# Reading a nanobody interface through its mutants

The surface this nanobody covers spans two helices and nearby loops of a Mycolicibacterium protein from the glyoxalase/bleomycin resistance/dioxygenase family. All structures and binding effects here are a model's predictions, not measurements.

Target, possibly a single domain: MNSEPELLAVTIFCANVSRSITFYEALGVQFDDDLHGGVGPVVIGLHPASERWPTTRTAISLTVPDLGLVTAALDALGVPWESVEGLSGKVIRTSDPVGSRVLLAQRV

Starting nanobody: QVQLVESGGGLVQAGGSLRLSCAASGSISSANAMGWYRQAPGKQRELVAAIFRSGLIVYADSVKGRFTLSRDNAKNTVYLQMNSLKPEDTAVYYCNVMKNEQYWGQGTQVTVSS

Structure prediction before any mutation:
């Protein structure tokens, strides 16, 4: 029996849920009707922000099966991105609609 | 598990048109992304066009305005309408569907003669 905590989910509080859905789907995250999207074993949940729960500003790093498809999608959305040299070669960084930093690496 | 079968390739003169079809053995309505890649001899496979679950469609710069991607979920089929074909479009075209993992077709040859 594993006694360590396990990460189940994280929540991104969004200024515009539809824009955040579009952004994370371009990265390959599929959301269900409850706005829960799997990232490996972990769930990213999207929720409207409020005065009590302001927009989330954090940092997320993902691997994706096809980084070229993601950058083409970001270009089509008008979302800026930059190449970053990482341990495995090709890494980009971008920002989600509420200013969270997102690093994306090509899955080998 | 999804299996993909491409059709509609062939030989065509420059300026001509072809319509590629990709029939899937399973439902594609829940796919995160689907589309077409191509590979010319001695070159790396490159994105041609893709449609995301959100409805966002992306095209490679070299095919914008000439190619149109569409999806028919009822028929589990993805289409690529290729107009104003150029010799540079000569390649093997591969259908791709991204769900829990990537699924690839076996490819269909498109040859554009000058």
């Amino acid at each position: 029996m594993n006694s360590e905590p396990e990460l189940l989910a994280v929540t991104i509080f969004c200024a515009n849920v539809s824009r955040s859905i579009t952004f994370y789907e371009a990265l390959g995250v599929q959301f269900d009707d409850d706005l829960h999207g799997g990232v490996g074993p972990v769930v990213i949940g999207l929720h409207p922000a409020s005065e009590r729960w302001p927009t989330t500003r954090t940092a997320i790093s993902l691997t994706v099966p096809d980084l070229g498809l993601v950058t083409a999608a970001l270009d089509a959305l008008g979302v800026p991105w930059e190449s970053v040299e990482g341990l495995s070669g090709k890494v980009i960084r971008t920002s989600d609609p509420v200013g969270s930093r997102v690093l994306l690496a090509q899955r080998v | 598990q999804v299996q993909l079968v491409e059709s509609g390739g062939g030989l065509v003169q420059a300026g001509g048109s072809l319509r590629l079809s990709c029939a899937a053995s399973g439902s594609i309505s829940s796919a995160n992304a689907m589309g077409w890649y191509r590979q010319a001899p001695g070159k790396q496979r490159e994105l041609v066009a893709a449609i995301f679950r959100s409805g966002l469609i992306v095209y490679a710069d070299s095919v914008k305005g000439r190619f149109t991607l569409s999806r028919d979920n009822a028929k589990n089929t993805v289409y690529l309408q290729m107009n104003s074909l150029k010799p540079e479009d000569t390649a093997v075209y591969y259908c791709n569907v991204m769900k829990n993992e990537q699924y690839w077709g076996q490819g269909t040859q498109v040859t554009v003669s000058s």

Numbering is sequential along each chain, not by an antibody scheme. The binder's F52, L56 and V58 in CDR2, with framework L47, cover the target's helical A26, L69, A72, A73 and L77. On the target's loops, CDR1 meets G28 and Q30, CDR3 meets P65, and framework Y37 hydrogen-bonds to D66.

Each mutant is made from, and compared with, the baseline: the best design so far.

## N32F+F52Y

Would N32F+F52Y tighten or loosen the predicted grip? Tighten it, so this becomes the baseline. In CDR1, F32 lies against the target's G28 and Q30, as asparagine did. In CDR2, Y52 keeps the target's A26, L69 and A73, reaches E25 and adds a hydrogen bond to the A26 backbone. This pair alone cannot apportion the credit.

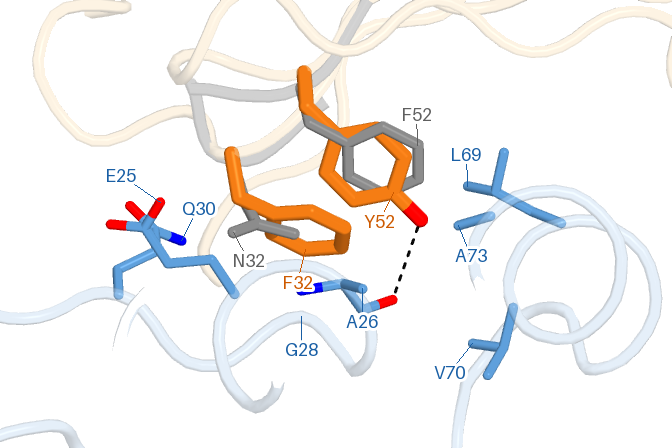
N32F+F52Y, with old side chains gray, new ones orange and target residues, including A26, G28, Q30 and L69, blue. Here and below, any dashes link polar atoms that lie close in one sampled model; the text counts only contacts that most of the models share.

## Y52V

Does Y52V reduce computed affinity? Yes, sharply, and no reliable bound position emerges. Valine is probably too short to span the target's two helices as tyrosine does, and has no hydroxyl for the A26 backbone.

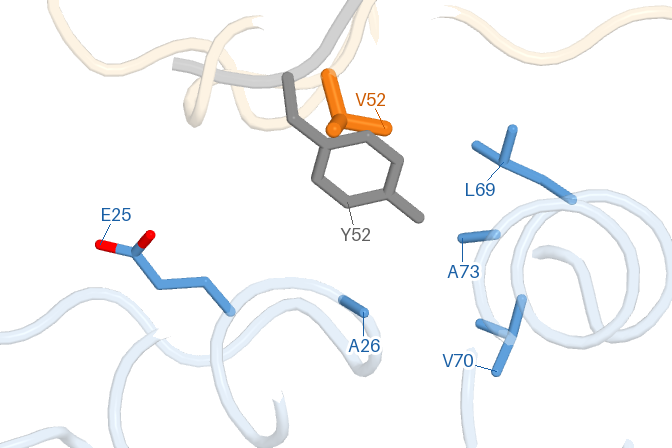
Y52V beside the target's E25, A26, L69 and A73.

## L56Y

Is L56Y expected to increase affinity? No, a large decrease is expected, with the docking uncertain. This CDR2 leucine rests on the target's A73 and L77, a nonpolar spot that may not accommodate a long, rigid ring.

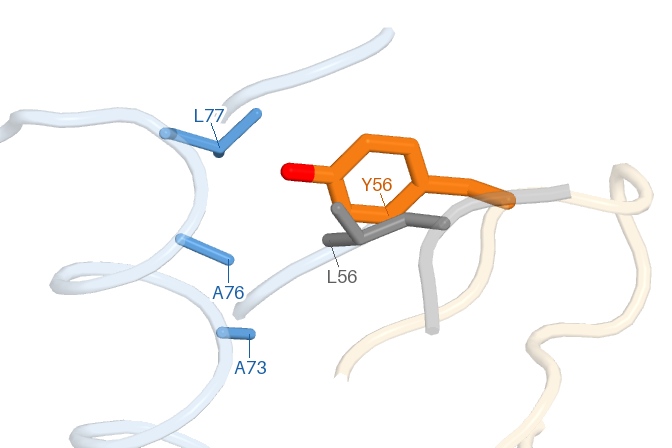
L56Y with the target's A73, A76 and L77.

## F32L

If we introduce F32L, does predicted binding go down? Yes, it drops. Leucine keeps the target's G28 and Q30 and adds E25, while the binder's K99 gains a backbone hydrogen bond to Q30. However, the binder's Y52 loses its bond to A26, and L56 leaves A73. The ring may help seat the whole binder.

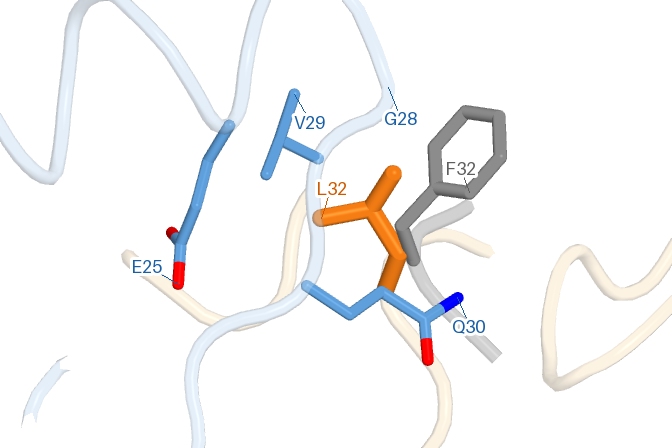
F32L near the target's E25, G28, V29 and Q30.

## Y52N

The Y52N mutant is predicted to beat the baseline: agree or disagree? Disagree; it fares far worse, and the model cannot place it with confidence. Asparagine can form hydrogen bonds, but presumably lacks the reach and nonpolar face to cover the target's A26, L69 and A73.

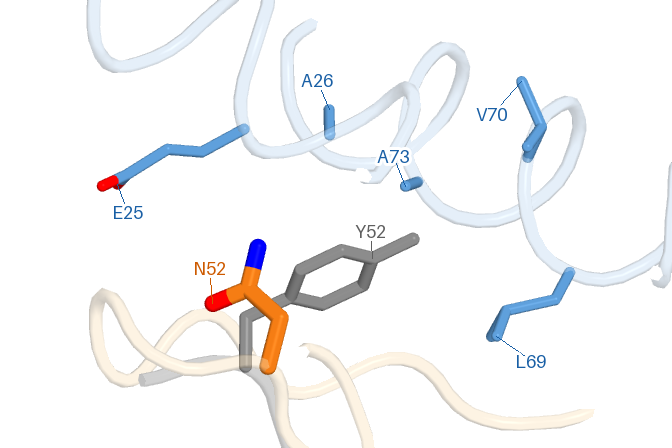
Y52N among the target's E25, A26, L69 and A73.

## I57L

Would I57L tighten or loosen the modelled grip? Tighten it, and L57 joins the baseline. This CDR2 position goes from no stable contact to grazing the target's A76, while the binder's M98 picks up packing against P65. With so little direct contact, the benefit may come from how the loop sits.

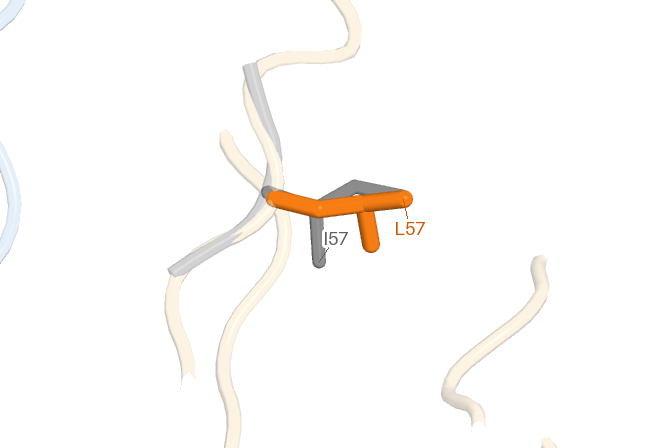
I57L, with no target residue near enough to draw.

## E101R

Does E101R reduce predicted affinity? No, it seems steady, and the baseline stands. Neither side chain at this CDR3 position keeps contact with the target, which probably explains why reversing the charge matters so little.

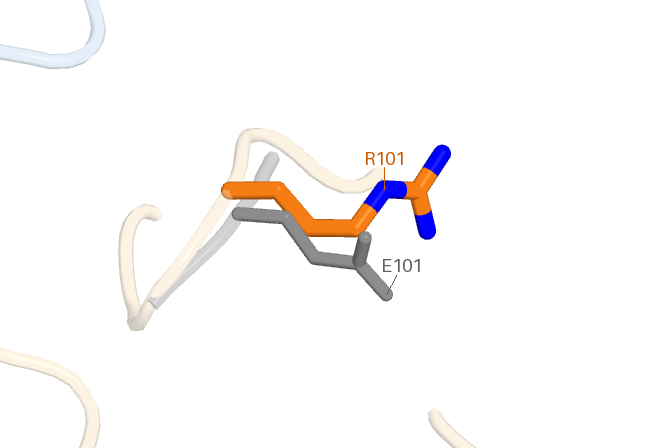
E101R, with no target residue within drawing range.

## A33V

Is A33V expected to increase affinity? No real change is expected, so alanine stays. Both residues at this CDR1 position only brush the target's L69. The binder's F32 trades P65 for E25 and V29, while its Y52 loses E25 and its M98 loses P65. These shifts may roughly cancel.

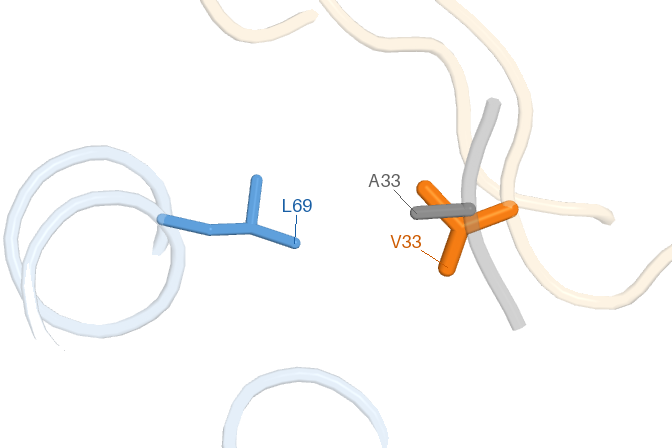
A33V next to the target's L69.

## K99F

With K99F, does predicted binding go down? Yes, it falls. The CDR3 lysine skims the target's P65, and phenylalanine merely skims Q30 instead. Meanwhile, the binder's F32 and M98 both lose P65, and M98 also loses D66. The ring seems to unsettle its neighbours without finding a good surface itself.

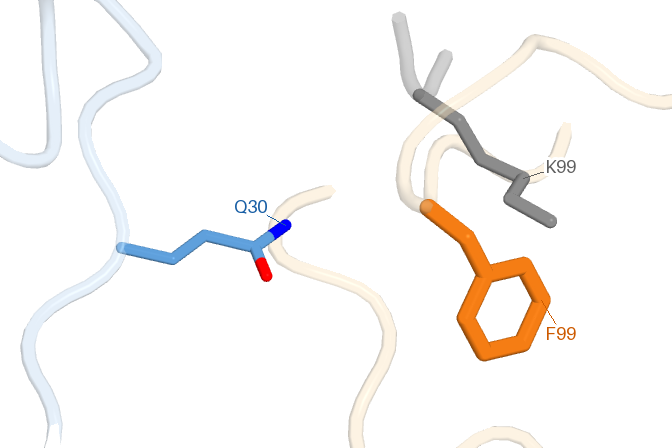
K99F alongside the target's Q30.

## N100R

N100R improves modelled binding: agree or disagree? Disagree; it weakens it. In CDR3, N100 makes a backbone hydrogen bond to the target's R107, whereas arginine has no lasting contact. The binder's F32 and M98 also come off P65. Repulsion between the arginines or a changed loop shape could be responsible.

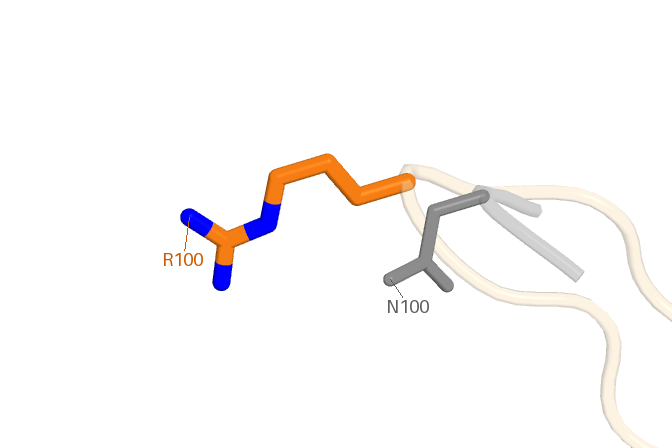
N100R, with no target residue close enough to show.

## Y52H+M98Q

Would Y52H+M98Q tighten or loosen the predicted grip? Loosen it greatly, leaving no trustworthy arrangement. Histidine is shorter and more polar than the tyrosine bridging the target's helices. In CDR3, glutamine replaces a nonpolar side chain lying on the target's P65, D66 and L69. Either mutation, or both, could explain the loss.

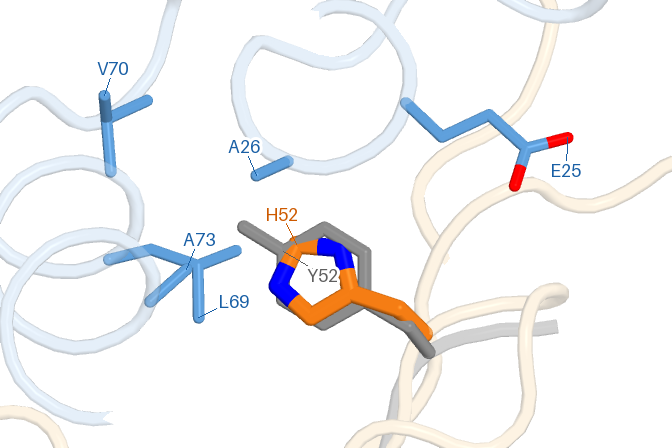
Y52H with the target's E25, A26, L69 and A73.

## Y52R+V58A

Does Y52R+V58A reduce computed affinity? Yes, steeply, and the binder's placement becomes uncertain. Arginine brings charge to a largely nonpolar patch, while alanine shortens the CDR2 valine that covers the target's L69, A72 and A73. Their effects cannot be separated here.

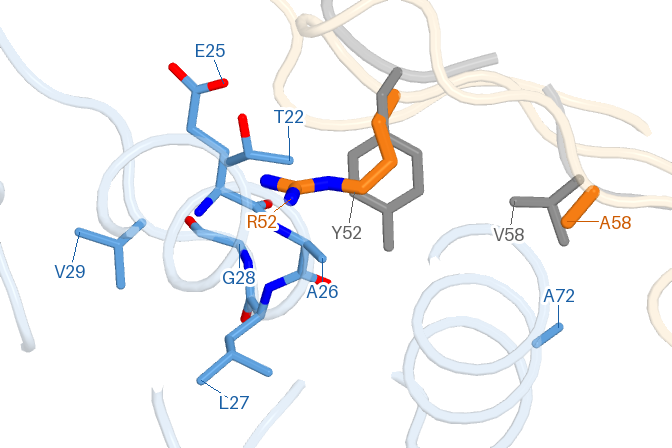
Y52R+V58A laid onto the earlier design's pose, near the target's E25, A26, L27 and A72.

## A31V+S54T

Is A31V+S54T expected to increase affinity? No, a decrease is expected. In CDR1, valine only grazes the target's Q30, as alanine does. In CDR2, threonine presses on the target's E25 more than serine does, but the binder's F32 loses P65. These contacts do not reveal which mutation is costly.

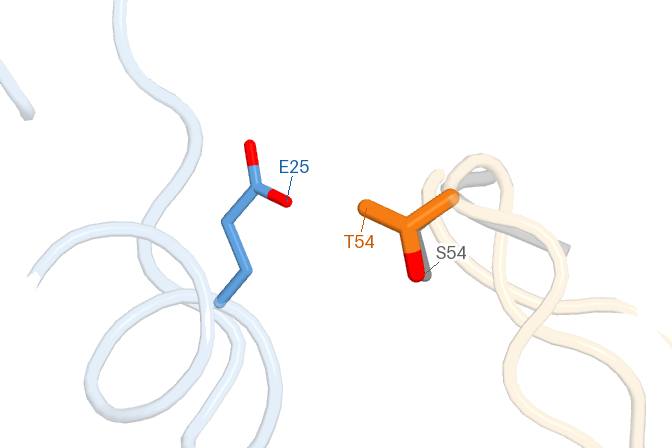
S54T beside the target's E25.

## F32N

If we restore the original asparagine with F32N, does predicted binding go down? Yes, it declines. N32 keeps the target's G28 and Q30 and hydrogen-bonds to the E25 backbone, and the binder's R53 gains a salt bridge to E25. Yet position 32 loses P65, the binder's M98 loses D66, and its N100 loses the bond to R107. As with leucine, new polar contacts apparently cannot replace the ring.

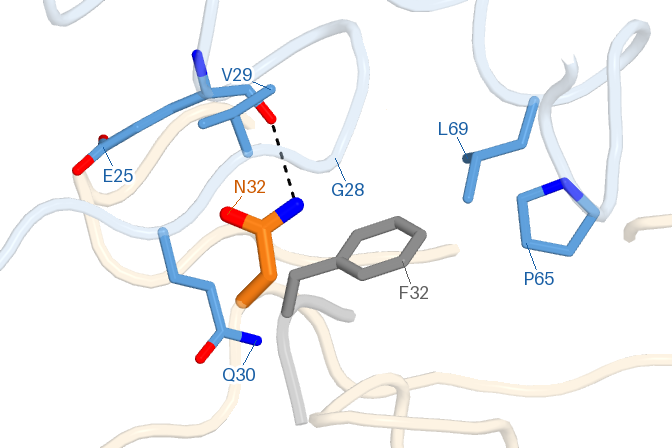
F32N near the target's E25, G28, Q30 and P65.

## S30L+F32D

S30L+F32D is predicted to outdo the baseline: agree or disagree? Disagree; it does much worse, with no dependable docking. The CDR1 serine has only glancing contact with the target's Q30, while aspartate swaps the ring covering G28, Q30 and P65 for a small charged group. Losing the ring plausibly contributes, but S30L may too.

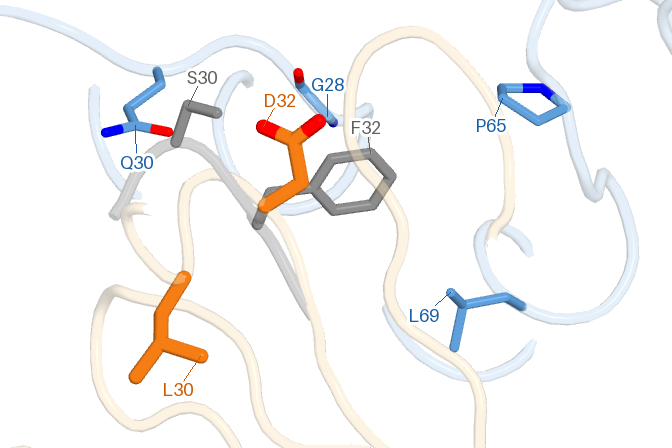
S30L+F32D with the target's G28, Q30, P65 and L69.

## A31Q+L56I

Would A31Q+L56I tighten or loosen the modelled grip? Loosen it severely, with no convincing bound position. Glutamine enlarges a residue at the edge of the target's Q30, and isoleucine moves the branch point of the side chain on A73 and L77. Together with L56Y, this suggests that leucine's shape matters, though A31Q could be responsible.

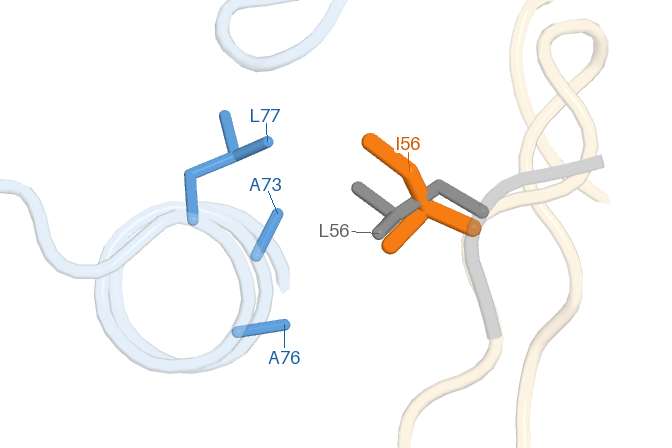
L56I against the target's A73, A76 and L77.

## Y52F

Does Y52F reduce predicted affinity? Yes, it seems to decrease. Phenylalanine still covers the target's A26, L69 and A73, but gives up E25 and the hydrogen bond to the A26 backbone. Since only a hydroxyl is removed, that group appears useful in itself. The milder loss than with valine or asparagine suggests the ring does much of the work.

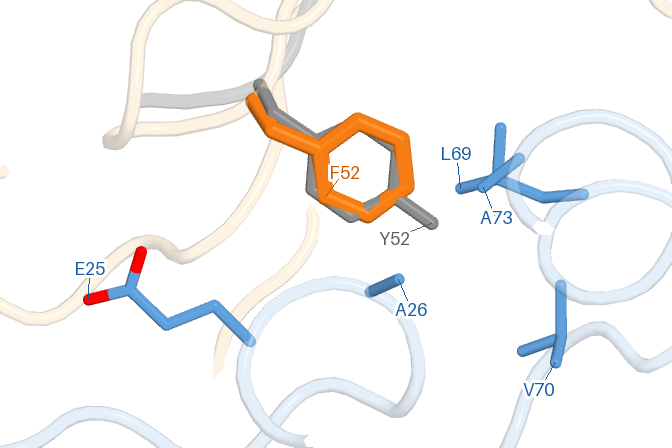
Y52F amid the target's E25, A26, L69 and A73.

## S54N

Is S54N expected to increase affinity? Yes, an increase is expected, and N54 enters the baseline. Serine hardly reaches the target's E25, whereas asparagine lies against it and forms a hydrogen bond. Its longer amide side chain probably suits this acidic partner, offering a bond that threonine does not make in A31V+S54T.

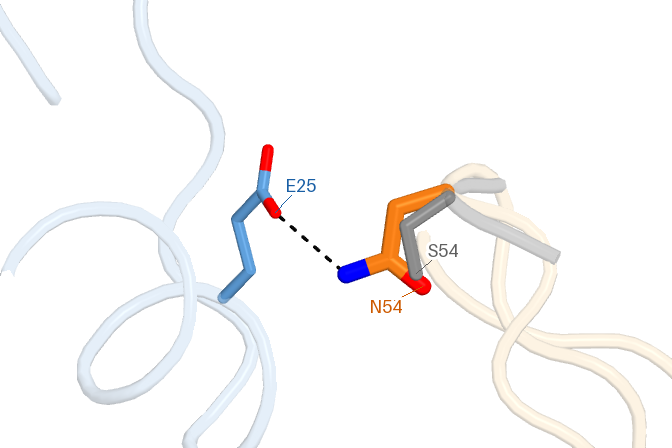
S54N next to the target's E25.

## The resulting design

The best design carries N32F+F52Y+S54N+I57L. It is predicted to bind far better than the starting nanobody, with a confidently modelled interface.

Its sequence: QVQLVESGGGLVQAGGSLRLSCAASGSISSAFAMGWYRQAPGKQRELVAAIYRNGLLVYADSVKGRFTLSRDNAKNTVYLQMNSLKPEDTAVYYCNVMKNEQYWGQGTQVTVSS

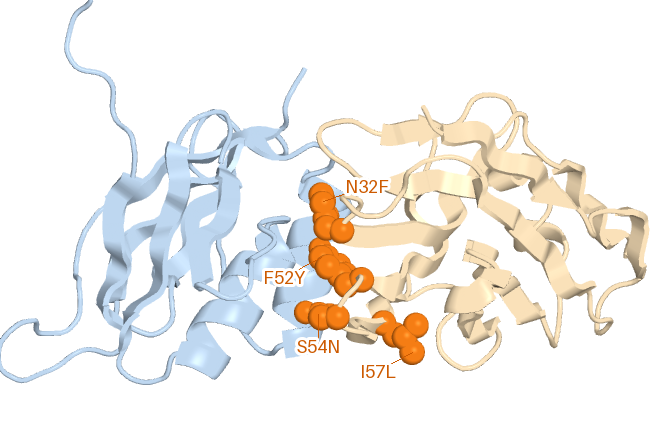
The whole final complex, with the target pale blue, the binder pale orange and side chains that differ from the start as orange spheres.

## What this target wants

The predictions favor aromatic side chains at two binder positions. Tyrosine at 52 spans the target's helices and bonds to the A26 backbone, while phenylalanine at 32 covers G28, Q30 and P65. Asparagine at 54 supplies a hydrogen bond to the target's E25, and leucine at 57 seems to help indirectly.

Around them, the binder's nonpolar L47, L56, V58 and M98 cover the target's P65, L69, A72, A73 and L77. Hydrogen bonds join the binder's Y37 to D66, A31 to Q30, N100 to R107 and Q102 to P65, all but the first involving backbone. Of these supporting residues, only L56 and N100 are tested alone.

The predictions argue against small side chains at binder position 52, losing the ring at 32, tyrosine at 56, phenylalanine at 99 and arginine at 100. A33V and E101R appear tolerated but bring no predicted gain.